The target is a ribonuclease HI family protein from the Patescibacteria group: MMQSMINLQATDQVKIFSDGGARGNPGPAATGYVVIVGEEVVWEDKNYLGETTNNVAEYEAIKQALSKIASLPLLPKSIDCFLDSELVVKQLKGEYKIKQAHLALHATQVYQLIKQMKERGCAQISFNYVPRTQNKAADALVNQALDAQAKL

The starting design is a 69-residue minibinder: QTEAEAVAYVARNGLEQELRAAPNLREPAGADEEELTRRLDANVPGLSPEQRVTRMYLKAKRSLLGPPQ

Here is the predicted structure of the unmutated complex.
Amino acid sequence: MMQSMINLQATDQVKIFSDGGARGNPGPAATGYVVIVGEEVVWEDKNYLGETTNNVAEYEAIKQALSKIASLPLLPKSIDCFLDSELVVKQLKGEYKIKQAHLALHATQVYQLIKQMKERGCAQISFNYVPRTQNKAADALVNQALDAQAKL
Amino acid sequence: QTEAEAVAYVARNGLEQELRAAPNLREPAGADEEELTRRLDANVPGLSPEQRVTRMYLKAKRSLLGPPQ
């Protein structure tokens, strides 16, 4: 059965909720994210990452979510991204210094992706902190990926 | 663009794990980000992996967010 593909319009109000986490820091880690148009989840995904840290998983999650949107033939003019890591949000917004070089590498990858998306008409991409209680869908996807891997 | 190639080079050569073990990234305090960018843009041979990542990060950040306030 062919999987449904999402289609976005330039005027769509697109929100991304992403989460990344590890069981142990470092430990088995995974990503999860949902893409919402209006009030409706139009896409979701999760990925096991292997052994890494919570912060790396957070960066990977938003990178995977934005990469999914960037893979589409048409991009929305704006995307609001929501993460439950205040640190990563403030680092991406340029409000916090990044003290670890490997996180700076991940932030660079996110910045380059945003630049490419802006060149294709996605002029506004925001990063916003939300409490974990408002990020339950993405958190559930992370736990699903970790639980699935733990049964192997 | 050399920045995209530099990021790919770091990932391809496994430098991410080395960077995880490295000490904290040494950024100048306060608003000296422009000074660090200028010094690293001098293209000094022998940059450490940490310095290469710092240069890439600051250039990407400036390109996207503009100069620091």

The site centres on a target helix running from A101 to K118 and the loop just before it. The binder's first helix meets target A101, H102 and L105, its third helix lies against target A104, A107, Y111 and I114, and a binder loop touches target K97 and K99. Every structure here, and every gain, loss or lack of change, is estimated by computation rather than measured. All edits are to the binder, and the starting design is the first running best.

What do E16L in the first helix and Y57N in the third do?

Result: Predicted binding is far weaker, with no reliable placement on the target. E16 had hydrogen-bonded to target H106, which leucine's side chain cannot do. Y57 had nestled among target I98, A104, A107 and Y111, a surface the small, polar asparagine probably covers poorly. Either loss could be responsible.

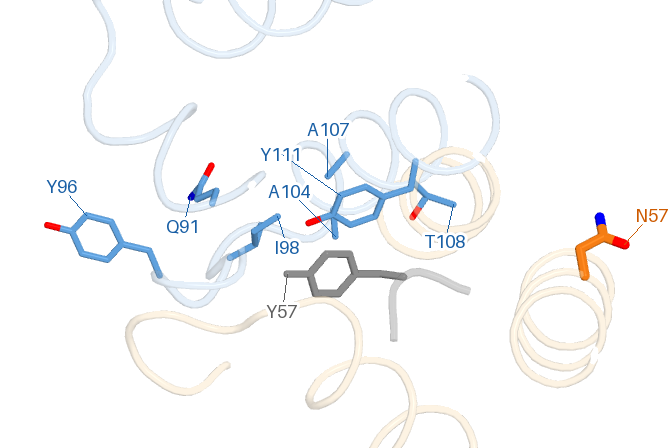
Y57N, overlaid on the earlier pose near target I98, A104 and Y111, with the old side chain gray, the new one orange and target residues blue. In every panel, a dashed line is a polar contact in that particular model; some don't hold up in repeat predictions, and the text doesn't count them.

How does the design fare with E27W in the loop and A60Y in the third helix?

Result: The pair is predicted to be strongly deleterious, and the binding mode becomes uncertain. E27 had only grazed target K97 and I98, while A60 sat against target Y111. One or both large rings may not fit.

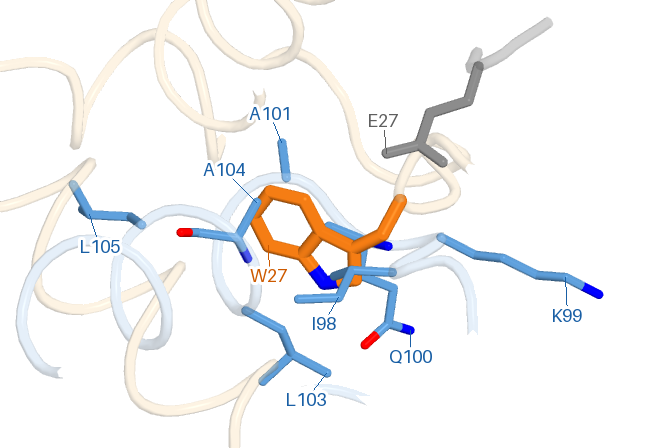
E27W, overlaid on the earlier pose near target I98, K99 and Q100.

What about G30L in the loop with K61L in the third helix?

Result: Predicted binding falls sharply, leaving no trustworthy complex. G30 had been at the fringe of target K97, and K61 lay against target Y111. Leucine restricts the backbone more than glycine and lacks lysine's reach and charge, and either could matter.

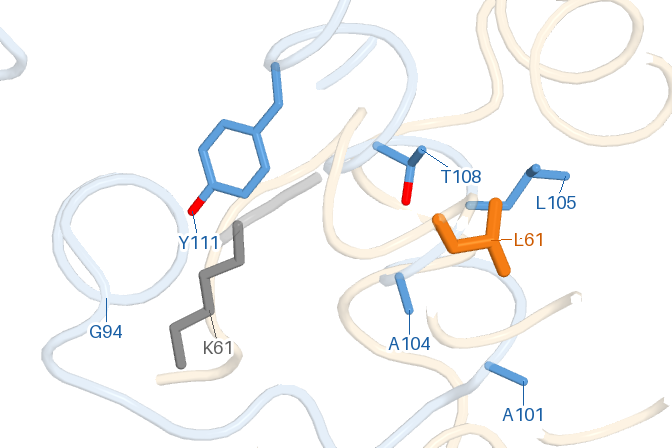
K61L, overlaid on the earlier pose near target G94 and Y111.

What follows from V7L, G30A and V53S?

Result: Together they are predicted to be highly deleterious, and no dependable pose emerges. V7 in the first helix and V53 in the third had both touched target L105, with G30 marginal. Enlarging one valine and making the other polar may spoil that shared hydrophobic patch.

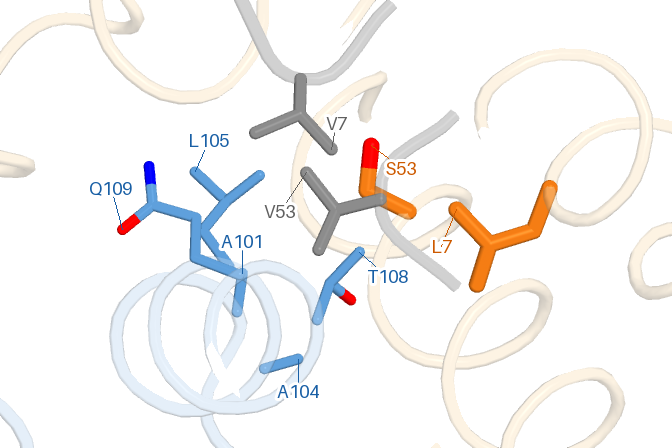
V53S and V7L, with target A101, A104, L105 and T108.

What happens with L25R in the loop and M56F in the third helix?

Result: Predicted binding is much stronger, and this design becomes the running best. L25 had contacted target K99 and A101, whereas R25 only brushes target L87. Its neighbour R26 gains a salt bridge to target E86. F56 rests on target T108 and Q112, where methionine made little contact. In the first helix, L19 moves from target A101 and H102 to target P26, V10 gains target A101, and R20 loses its hydrogen bond to target T52. The benefit may come from this broad rearrangement.

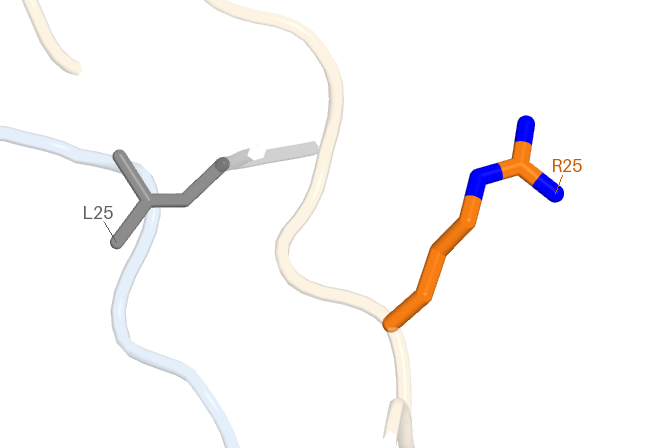
L25R, with the old binder overlaid on the new pose and no target residue near enough to draw.

How do the loop edits E27Q and A29K combine with K61L?

Result: Predicted binding is far weaker, without a credible docked structure. In the running best, E27 forms a salt bridge with target K99, and the backbones of E27 and A29 bond to those of target K97 and E95. Removing an acid and adding a base beside these lysines is plausibly unfavorable, though K61's contacts with target G94 and Y111 are also at stake.

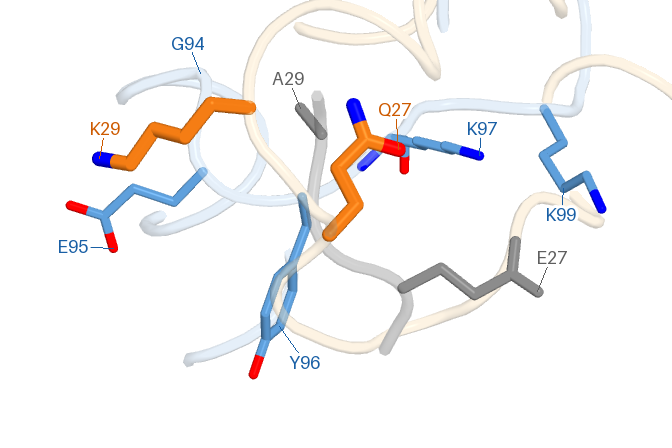
A29K and E27Q, overlaid on the earlier pose near target E95, K97 and K99.

And A22V in the loop, with E50Q and K61M in the third helix?

Result: The set is predicted to be severely deleterious, with the pose left unresolved. A22 had skimmed target Q100, E50 touched target A101, and K61 touched target G94 and Y111. The edits remove two charges while roughly keeping side-chain size, but the old contacts point to no single cause.

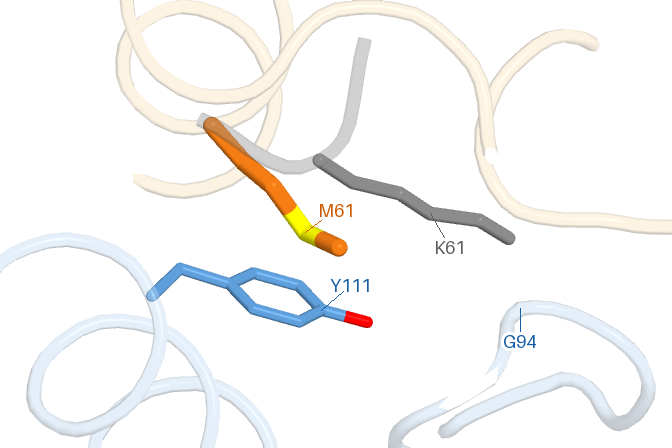
K61M, overlaid on the earlier pose beside target G94 and Y111.

What comes of L15V in the first helix, with F56M and A60M in the third?

Result: The combination is predicted to be beneficial and becomes the running best. V15 touches target T53 where leucine touched target P26. The restored M56 has little contact, but M60 spans target T108, Y111 and Q112, where alanine reached only Y111. Its flexible chain seems to take over the surface F56 covered. Binder E18 also gains a hydrogen bond to target N55, and L64 reaches target K115.

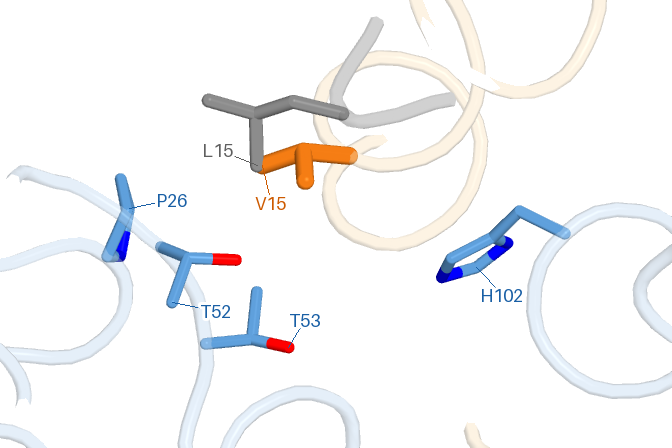
L15V, with target P26, T52, T53 and H102.

What is the effect of E18L in the first helix and L64F in the third?

Result: Predicted binding is weaker. L18 still lies against target T53, Q100 and H102, but glutamate's hydrogen bonds to target T53, N55 and H102 disappear, as does G14's backbone bond to target H102. F64 keeps target Y111, I114 and K118 but loses K115. Either site could account for the decline.

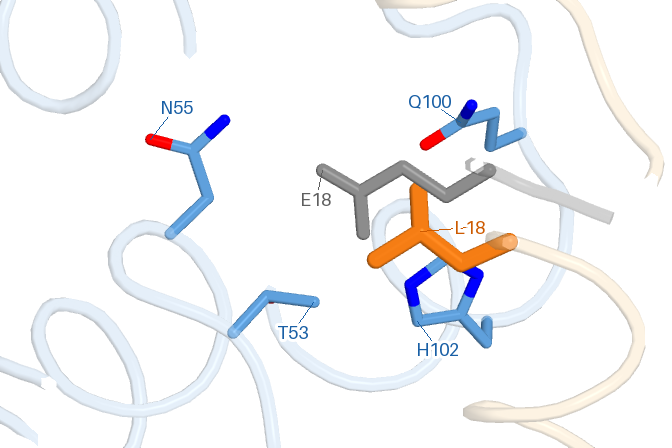
E18L, with target T53, N55, Q100 and H102.

Where do A21L in the loop and K61R lead?

Result: The pair is predicted to be deleterious. L21, like alanine, hardly reaches target Q100, and R61 lies on target Y111 as lysine did. A few contacts are even gained elsewhere, so the contacts do not explain the drop.

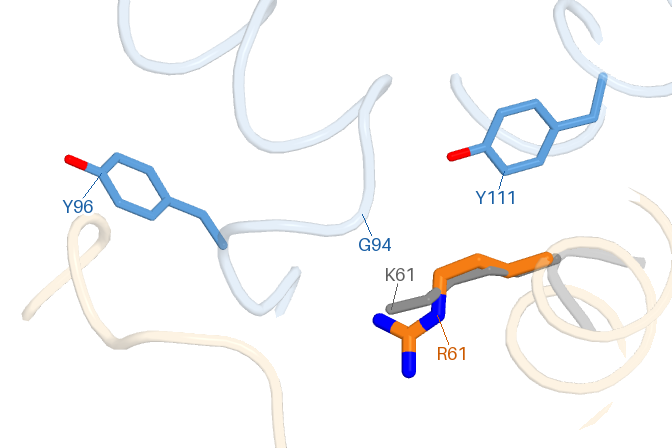
K61R, with target G94, Y96 and Y111.

How about G14H in the first helix, R26Y in the loop and K61G?

Result: Predicted binding is much weaker, and the binder has no well-defined position. G14's backbone had bonded to target H102, where histidine may be too bulky. Tyrosine cannot replace R26's salt bridge to target E86, and glycine leaves no side chain for target Y111.

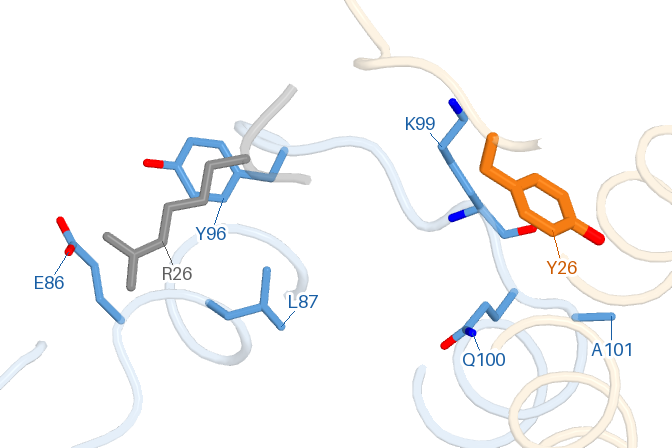
R26Y, overlaid on the earlier pose near target E86, L87 and Y96.

What do D32T and E33K in the second helix do alongside Y57F?

Result: They are predicted to be strongly deleterious. D32's salt bridge to target K97 is lost, and neither T32 nor K33 holds a steady contact. F57 keeps tyrosine's partners, target I98, A104, A107 and Y111. This suggests that losing negative charge near target K97 is costly, although the missing hydroxyl could contribute.

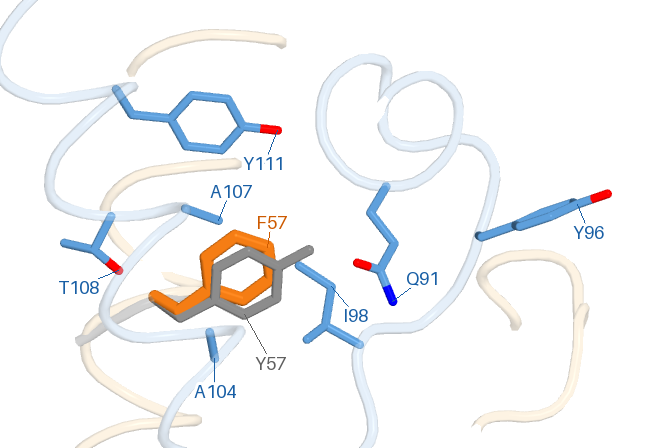
Y57F, with target I98, A104, A107 and Y111.

What happens when V7I is paired with M60I?

Result: The change is predicted to be about neutral, so the running best stays. I7 still touches target L105, and I60 still covers target T108, Y111 and Q112. Both positions appear to tolerate a similar hydrophobic side chain.

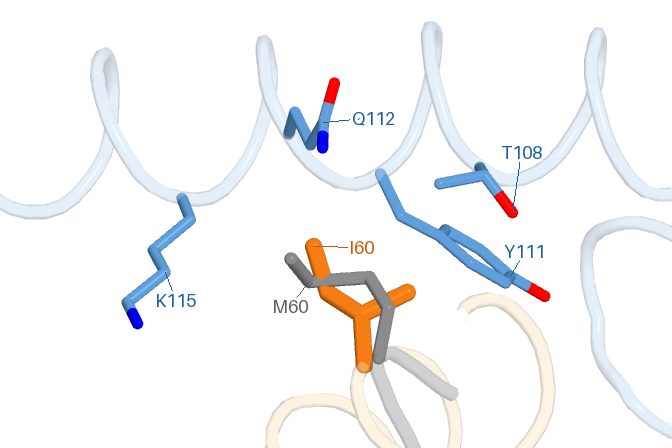
M60I, with target T108, Y111 and Q112.

And when A29K is paired with M60T?

Result: Predicted binding weakens. A29's backbone bond to target E95 is gone, and K29 only grazes target K97. The shorter T60 keeps target T108 and Y111 but misses Q112. A new hydrogen bond from binder S63 to target K115 apparently does not compensate.

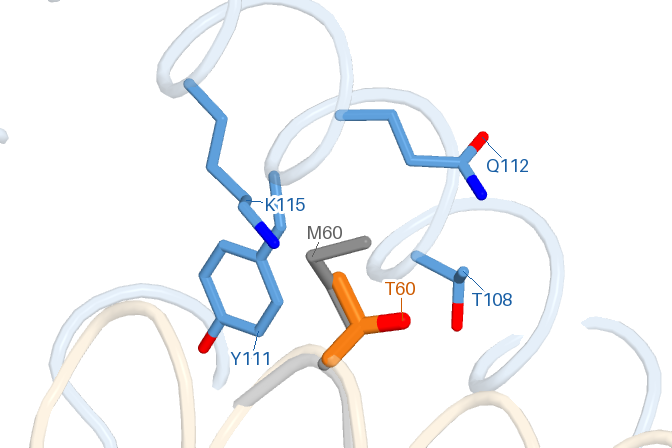
M60T, with target T108, Y111, Q112 and K115.

How does the design respond to V10T, R26M and L64M?

Result: These edits are predicted to be deleterious. T10 keeps valine's contacts with target A101 and H102. M26 lies against target E86, L87 and Y96 but cannot form arginine's salt bridge, and M64 loses target K118. The lost charge pair is a plausible cause, though it is not tested alone.

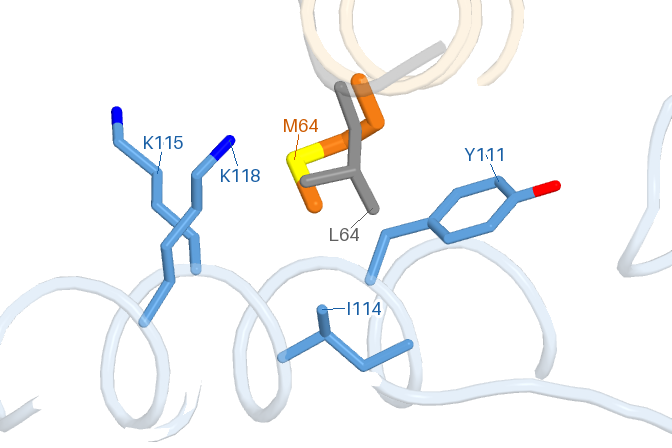
L64M, with target Y111, I114, K115 and K118.

What do E18M and the loop edit N24D bring?

Result: Predicted binding is essentially unchanged, and the edits are not kept. M18 gives up glutamate's side-chain hydrogen bonds but reaches target V56 and L103. Where N24 bonded to target Q100, D24 bonds to target Q91 and the backbone of target K99 and Q100. Gains and losses may cancel.

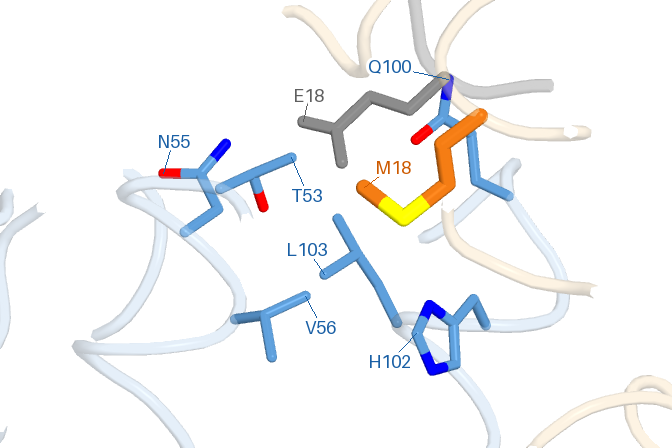
E18M, with target T53, N55, V56, H102 and L103.

What is the outcome of E27Y with K61D?

Result: Predicted binding is far weaker, and no convincing complex forms. Tyrosine cannot keep E27's salt bridge to target K99, and the short, acidic aspartate is probably a poor substitute for lysine against target Y111.

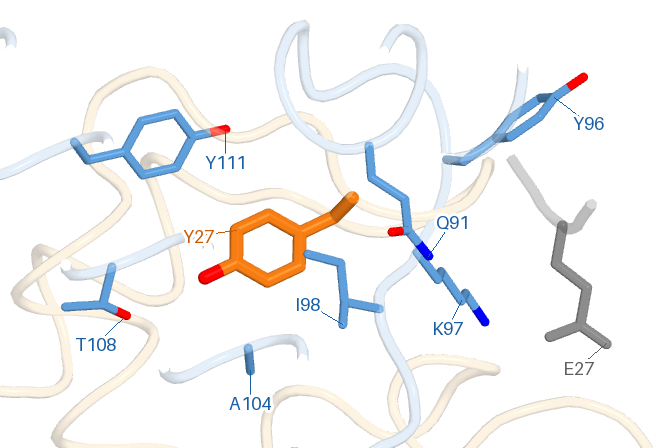
E27Y, overlaid on the earlier pose near target Y96, K97 and I98.

The best design overall carries L15V, L25R and A60M, and its predicted binding is far stronger than that of the start: QTEAEAVAYVARNGVEQELRAAPNRREPAGADEEELTRRLDANVPGLSPEQRVTRMYLKMKRSLLGPPQ

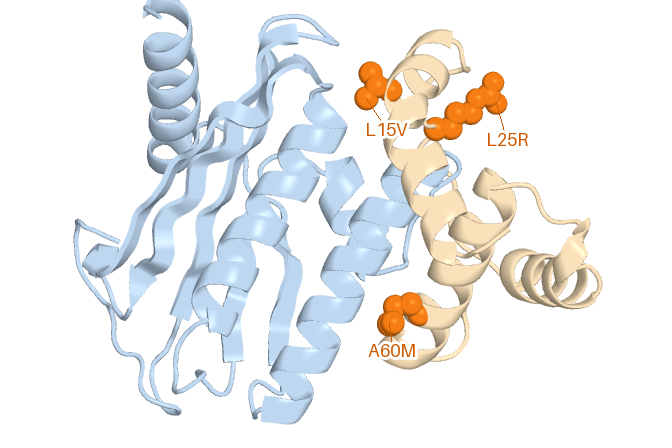
The final complex, with the target pale blue, the binder pale orange and side chains that differ from the start as orange spheres.

What does this target want from a binder? Along its helix, the predictions favor hydrophobic cover: valine-like side chains at binder positions 7 and 53 against target L105, an aromatic ring at 57, methionine or isoleucine at 60, and leucine at 64. They also favor K61 against target Y111, since every design replacing it fares worse, though always with other edits present.

Around the target's loops, the predictions favor complementary charges and hydrogen bonds. Binder R26 pairs with target E86, E27 with target K99 and D32 with target K97, while the backbone at 27 and 29 bonds to the target's. Binder E18 bonds to target T53, N55 and H102, though methionine there is tolerated alongside N24D.

The predictions argue against removing those salt bridges, adding lysine near target K97, replacing the glycines at binder 14 and 30, or putting small polar residues at binder 53, 57 and 60. Because every design changes several residues, these preferences remain inferences.